Interviewer: The target is the flagellar protein FliT from Cytobacillus.

Target sequence: MTATTDLIVCTRELLLHLNQGLPEHEREAYIKKTDNLLDQRFILMRQVDFQSTEAQKMKDVLLKQDRAIKQLLDQHQQIIKDDIKRLKVQKVKSKQYANPYEAVGMSDGVFYDKRN

Starting binder sequence: MSSLEKLSEKEIEEERKKKKREFALVATQLAKFLAFKLLLGRSPEEVEEIIEKLAKKYVKEALEEVEKQ

Computed backbone of the complex, before any changes:
Amino acid sequence: MTATTDLIVCTRELLLHLNQGLPEHEREAYIKKTDNLLDQRFILMRQVDFQSTEAQKMKDVLLKQDRAIKQLLDQHQQIIKDDIKRLKVQKVKSKQYANPYEAVGMSDGVFYDKRN
Amino acid sequence: MSSLEKLSEKEIEEERKKKKREFALVATQLAKFLAFKLLLGRSPEEVEEIIEKLAKKYVKEALEEVEKQ
């Protein structure tokens, strides 16, 4: 049983999935699959003895994969953030607007000494 | 007023909600991703607790940020 080998294979599958790119349509299924692969990866990471000789030999591969995953997830998040910004511009142009000051949930007992 | 070239206000709001959910989900994925680097210096139990806290924090902060939009 080679937990390190399983981790590398799972991470490769995650990278192949992420490299397909965030789709324009049906993103929900795509994002769900990313989440499932990350959960599987974490389970396998917990099984690996990172002090072992096998894991130490693969450490550079795992760190390189790790960097690639980070870059792809950051790109996906930036794409979604840009989508939200574009929709904000369209919303402002196309309607009577809601009061911006009430768009944020300001109600909760978060430590705030100012009631206004 | 013409809606031929634009989505309706209701359609725009539905799309914004959808994108905010997507944004929060990816923020959670970024928190889960940090587990590998954390495991290099911590026990699995410590990492699991840290990831849970970070995921809750990142999702909350991300949703607050985009809700202000």

Nothing here comes from an assay: structures and binding effects alike are a model's predictions.

True or false: Q29->L, in the binder's first helix, makes it a weaker binder.

Designer: False, it is predicted to become stronger. Q29 hydrogen-bonds to the backbone of target I31 and rests against T34 and L38. Leucine gives up that bond but fits against all three, plus target D35. Nonpolar contact may be worth more here, at least with the present neighbours. This variant becomes the working design.

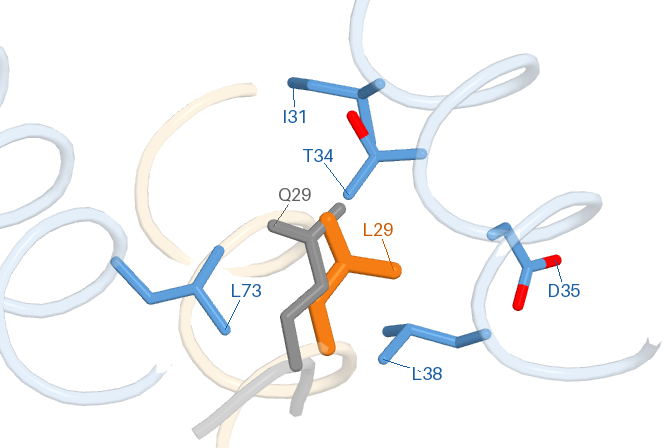
Q29->L near target I31, T34, D35, L38 and L73, with the old side chain gray, the new one orange and target residues blue. Throughout, dashed lines are the polar contacts of just the one model drawn; the text counts only contacts that most of the models share.

Interviewer: Predict the consequence of E5->Y, R16->I, F23->L and L30->I together for target engagement.

Designer: Probably stronger engagement, as modelled. Binder loop position 5 has no lasting contact either way. Along the first helix, I16 still meets target L87 and K88, and I30 still meets target L73 and Q77. L23 keeps target Q77, I80 and K81 but loses I84, while binder E65 gains a salt bridge to target K81. Removing arginine beside a target lysine may ease repulsion, but no single swap can be credited. All four carry forward.

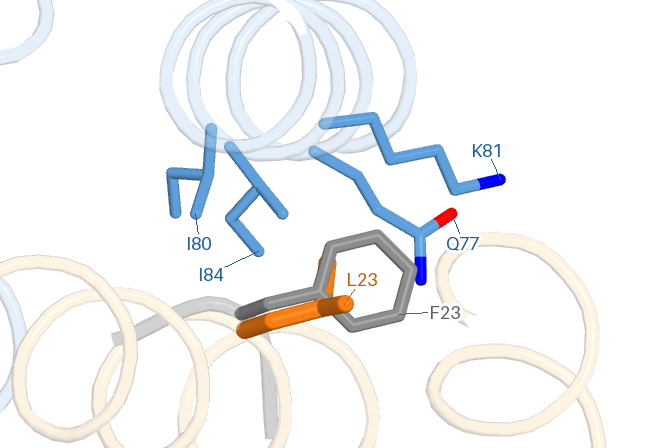
F23->L beside target Q77, I80, K81 and I84.

Interviewer: How would you describe the impact of L7->K on binding?

Designer: Negligible, the prediction suggests. Either side chain in this binder loop only grazes target Q90 and S94, so there is little contact to change. L7 stays.

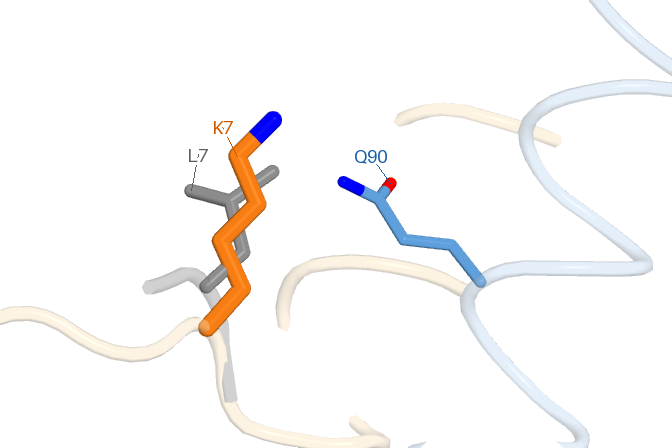
L7->K with target Q90.

Interviewer: Will the target be bound less tightly after I12->L?

Designer: No, about equally tightly in the model. This first-helix position keeps target Q90 and K91 while losing L87. A similarly sized nonpolar side chain seems an adequate substitute, and the working design keeps I12.

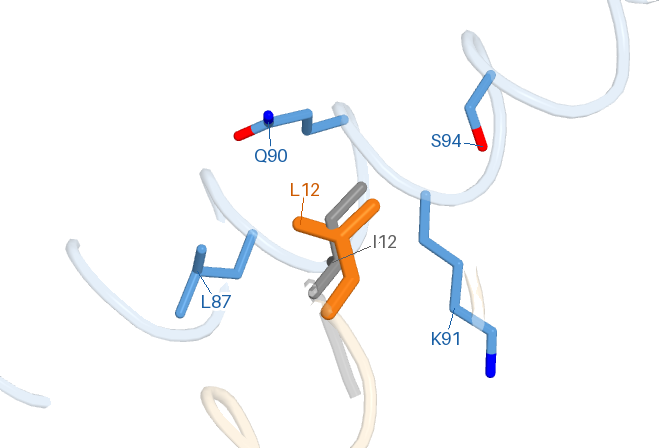
I12->L near target L87, Q90, K91 and S94.

Interviewer: Does the variant with I16->R, L25->K, L29->Q and L40->E enhance binding?

Designer: No, it greatly reduces predicted binding. Beforehand, these first-helix residues all touch the target: I16 at L87 and K88, L25 at E28 and I31, L29 around T34 and L38, and L40 at F42, M45, R46 and F50. The variant cannot be placed reliably, so its contacts are unknown. Making so much of a nonpolar face charged or polar plausibly spoils the fit, though the blame cannot be divided. None of the swaps is kept.

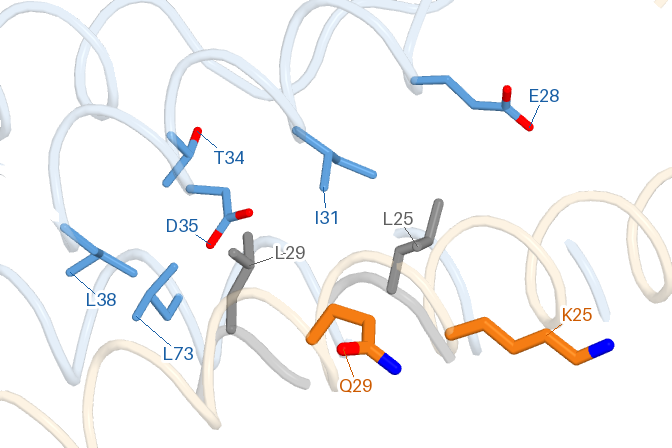
L29->Q and L25->K, overlaid on the earlier design's pose, near target E28, I31, T34, D35, L38 and L73.

Interviewer: True or false: combining K20->I, E22->V, F33->Q and V47->W weakens binding.

Designer: False; predicted binding barely shifts. Binder position 20 only brushes target I84 either way, and V22 loses the salt bridge to target R27. Q33 gives up target L73 but hydrogen-bonds to D66, while W47, in the second helix, reaches target R46 as well as F42. Gains and losses may cancel, and the working design is unchanged.

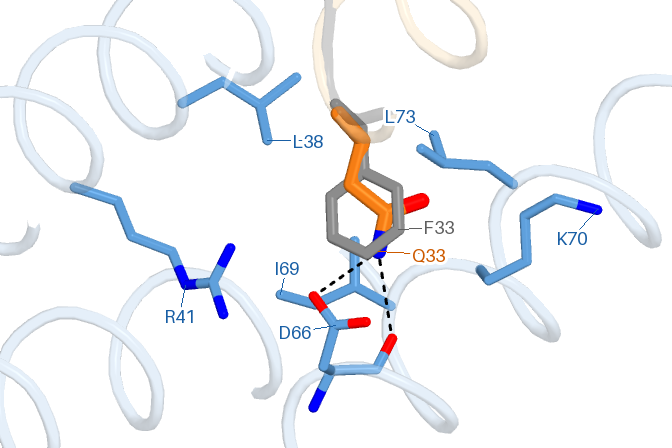
F33->Q among target L38, R41, D66, I69, K70 and L73.

Interviewer: Predict what E67->D does to target engagement.

Designer: Probably no change, going by the model. This second-helix residue keeps its negative charge and, at either length, hardly reaches target K88. E67 remains.

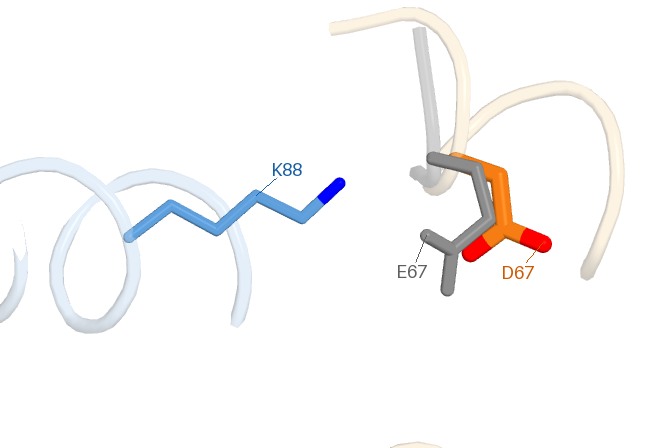
E67->D with target K88.

Interviewer: How would you describe the impact of L25->A?

Designer: Most likely negligible, as computed. Alanine at this first-helix position still touches target I31 but loses E28, and binder R21 loses its salt bridge to that glutamate. Leucine's extra bulk seems dispensable, but trimming it brings no gain, so L25 stays.

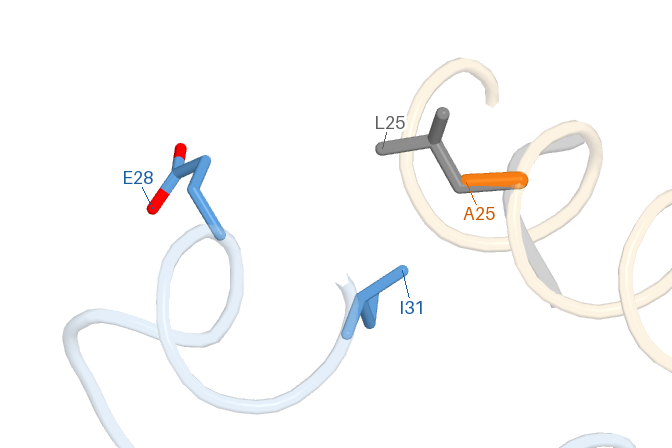
L25->A beside target E28 and I31.

Interviewer: Will the target be held less tightly after F33->A?

Designer: No, far more tightly, according to the prediction. F33, in the first helix, presses against target L38, D66, I69, K70 and L73, whereas alanine only skims that patch. Nearby, binder A35 gains target F42, and binder F36 trades target L38 for M45. My inference is that the ring crowds the interface, and a small residue lets the helix settle better. That would fit the lack of gain from the fairly long glutamine, though it came with other swaps. A33 joins the working design.

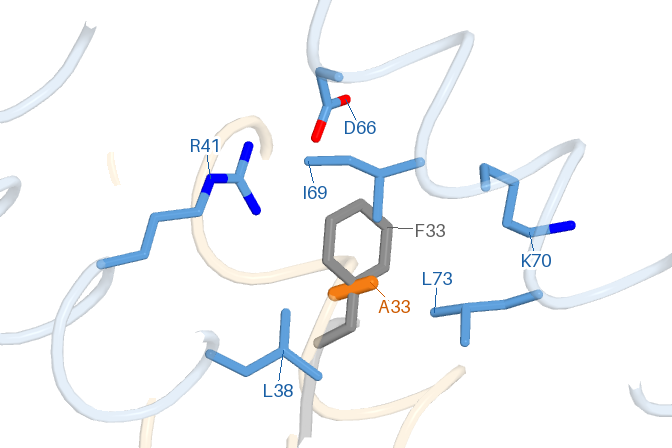
F33->A among target L38, R41, D66, I69, K70 and L73.

Interviewer: Does L29->Q, on its own, enhance binding?

Designer: No, predicted binding is essentially unaltered. Glutamine loses target D35, keeps T34, L38 and L73, and restores the hydrogen bond to the I31 backbone. Leucine comes out ahead when the binder has F33, so its advantage seems to depend on the surrounding residues. L29 is retained.

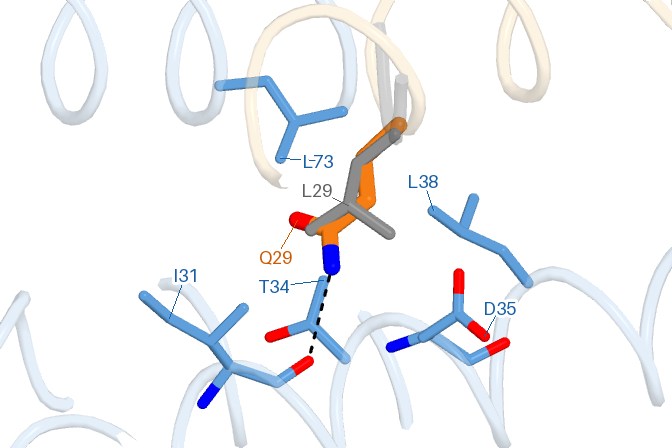
L29->Q near target I31, T34, D35, L38 and L73.

Interviewer: True or false: E9->W makes for a weaker binder.

Designer: False; its computed binding hardly moves. Early in the first helix, tryptophan lies against target K91 and K95 as glutamate does, but cannot form the salt bridge to K95. Either that bridge matters little or the ring makes up for it. E9 stays.

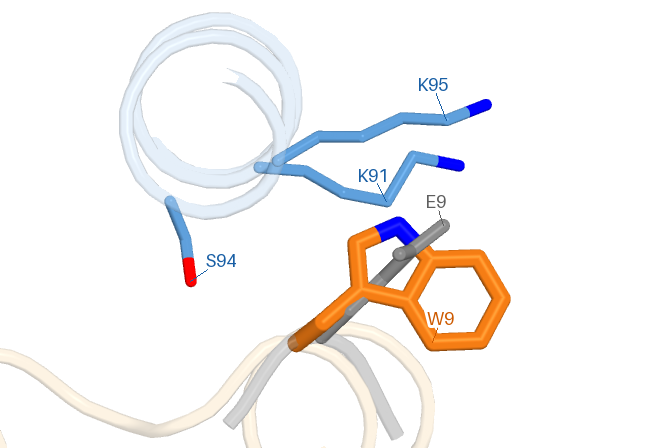
E9->W near target K91, S94 and K95.

Interviewer: Predict the consequence of L7->K, I16->R, L29->Q and A35->P for engagement.

Designer: Weaker engagement is expected. Binder K7 stays at the fringe, Q29 again bonds to the backbone of target I31, and R16 keeps target L87 but loses K88. Where A35 rests on target F42, proline only brushes R41, M45 and D66. The swaps at 7 and 29 are each neutral in their own trials, which points to the other two. Proline lacks the backbone hydrogen that a helix uses for bonding and may distort the first helix, but this trial does not separate it from the arginine. All four are set aside.

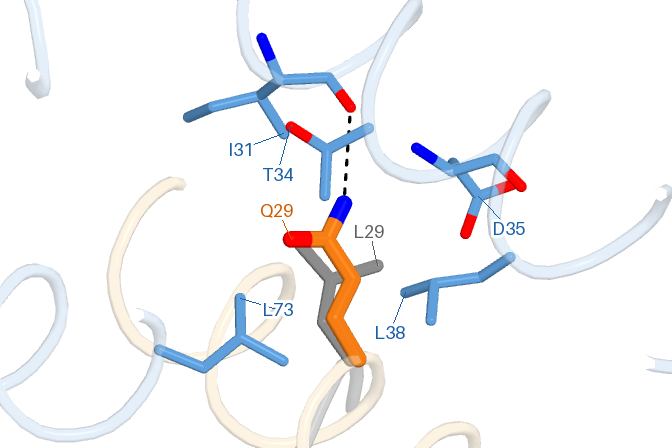
L29->Q with target I31, T34, D35, L38 and L73.

Interviewer: What impact does K19->F have on binding?

Designer: A negligible one, by the prediction. Phenylalanine in this first-helix spot removes a positive charge near target R27, keeps D83 and I84, and adds L87. However, binder E15 loses target L87 and binder E22 loses target I80, which may offset any benefit. K19 remains.

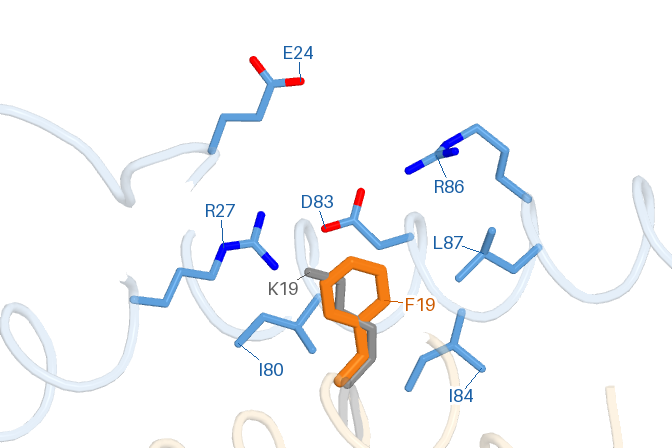
K19->F with target residues including R27, D83, I84 and L87.

Interviewer: Will the target be bound less tightly after L7->I?

Designer: No, the modelled grip is about the same. Leucine in this loop just grazes target Q90, and isoleucine makes no consistent contact, so little is lost. L7 stays.

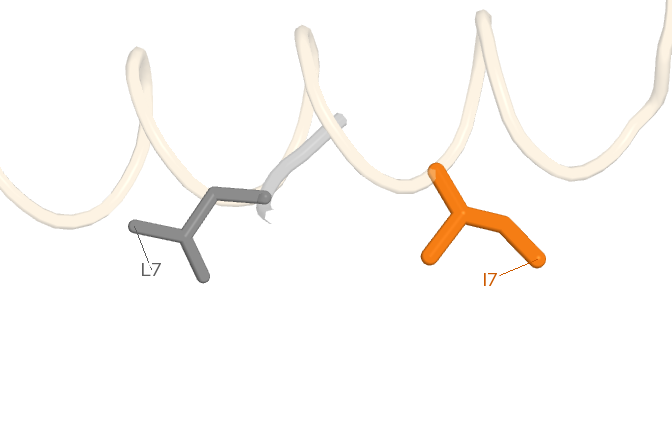
L7->I, with the old binder overlaid on the new pose and no target residue near enough to draw.

Interviewer: Does the variant with L7->A, E15->D, E22->H and E67->Q enhance binding?

Designer: No, binding is predicted to stay level. Binder positions 7 and 67 remain marginal, and D15 keeps target L87. The main change is in the first helix, where H22 exchanges the salt bridge to target R27 for a hydrogen bond to target E28, while still touching R27, I31 and I80. One polar link may stand in for another. None of these carries forward.

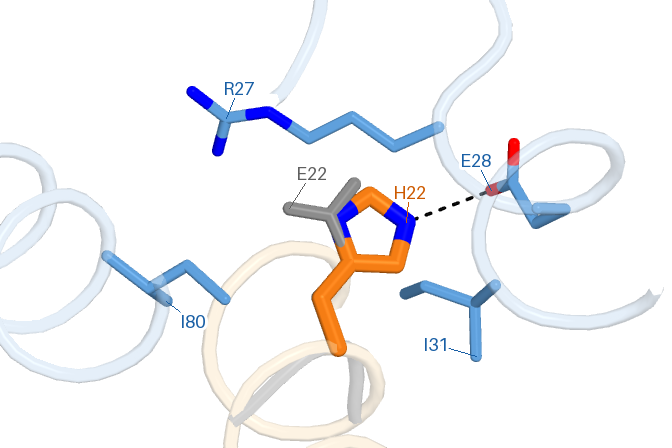
E22->H near target R27, E28, I31 and I80.

Interviewer: True or false: L7->F weakens binding.

Designer: False; the prediction barely changes. A glancing contact with target Q90 gives way to a backbone hydrogen bond with target S94. Such a bond needs no aromatic ring, and this loop position seems indifferent to the side chains tried. The working design keeps L7.

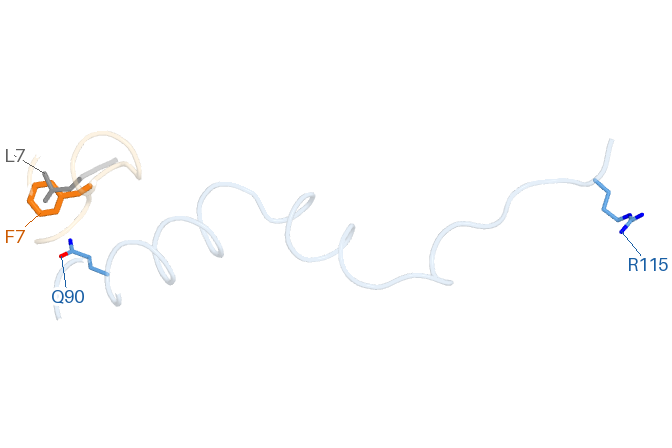
L7->F with target Q90 and R115.

Interviewer: Predict how I12->R affects target engagement.

Designer: Probably no change in computed engagement. Arginine keeps target L87, Q90 and K91, presumably through its long carbon stem, and adds a hydrogen bond to the L87 backbone. Against that, losses elsewhere include binder E9's salt bridge to target K95. I12 stays.

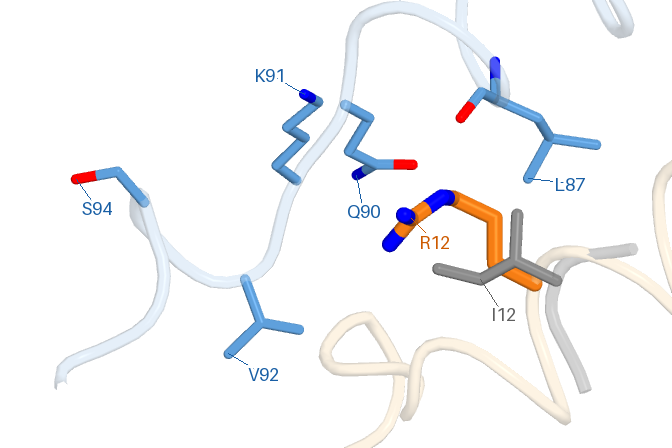
I12->R near target L87, Q90, K91, V92 and S94.

Interviewer: How would you describe the combined impact of K6->E, L23->V, E48->R and E65->Y?

Designer: Negligible, most likely, in the model. Binder loop position 6 has no stable contact before or after. V23 keeps target Q77, I80 and K81 and adds a backbone hydrogen bond with Q77. In the second helix, R48 loses target F42, and Y65 stays against target K81 without the salt bridge. These changes may be minor or may balance out, and none is adopted.

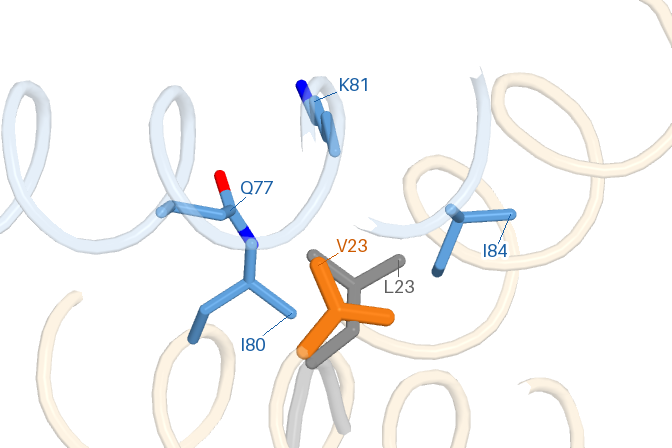
L23->V beside target Q77, I80, K81 and I84.

Interviewer: Which design ranks best overall?

Designer: The working design carrying E5->Y, R16->I, F23->L, Q29->L, L30->I and F33->A, which is predicted to bind far better than the start.

Its sequence: MSSLYKLSEKEIEEEIKKKKRELALVATLIAKALAFKLLLGRSPEEVEEIIEKLAKKYVKEALEEVEKQ

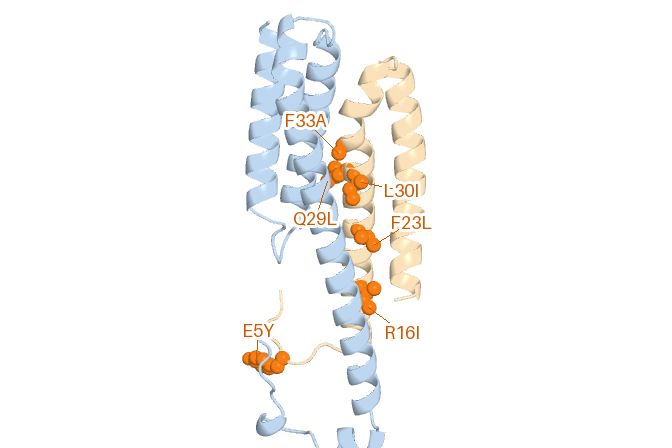
The whole final complex, with the target pale blue, the binder pale orange and side chains that differ from the start as orange spheres.

Interviewer: What does this target want from a binder?

Designer: The predictions favor a long helix with a mostly nonpolar face. Binder I12 and I16 cover target L87, while binder L23, V26 and I30 follow the target stretch from L73 to K81. Binder L29 meets target T34 and L38, though glutamine serves equally in the best design. Binder A35, F36, L39 and L40 cover the hydrophobic patch around target F42, M45 and F50. The clearest single preference is at binder position 33, where small alanine does far better than phenylalanine despite touching less.

Charged residues flank this face, with binder K32 pairing with target D35 and D39, although no trial varies it. The salt bridges from binder E9, E22 and E65 each appear replaceable, and the swaps tried at peripheral positions 7 and 67 offer little.

The predictions argue against a bulky ring at 33. Less certainly, because the evidence comes from combined swaps, they also disfavor proline at 35 and putting charges at 16, 25 and 40 together.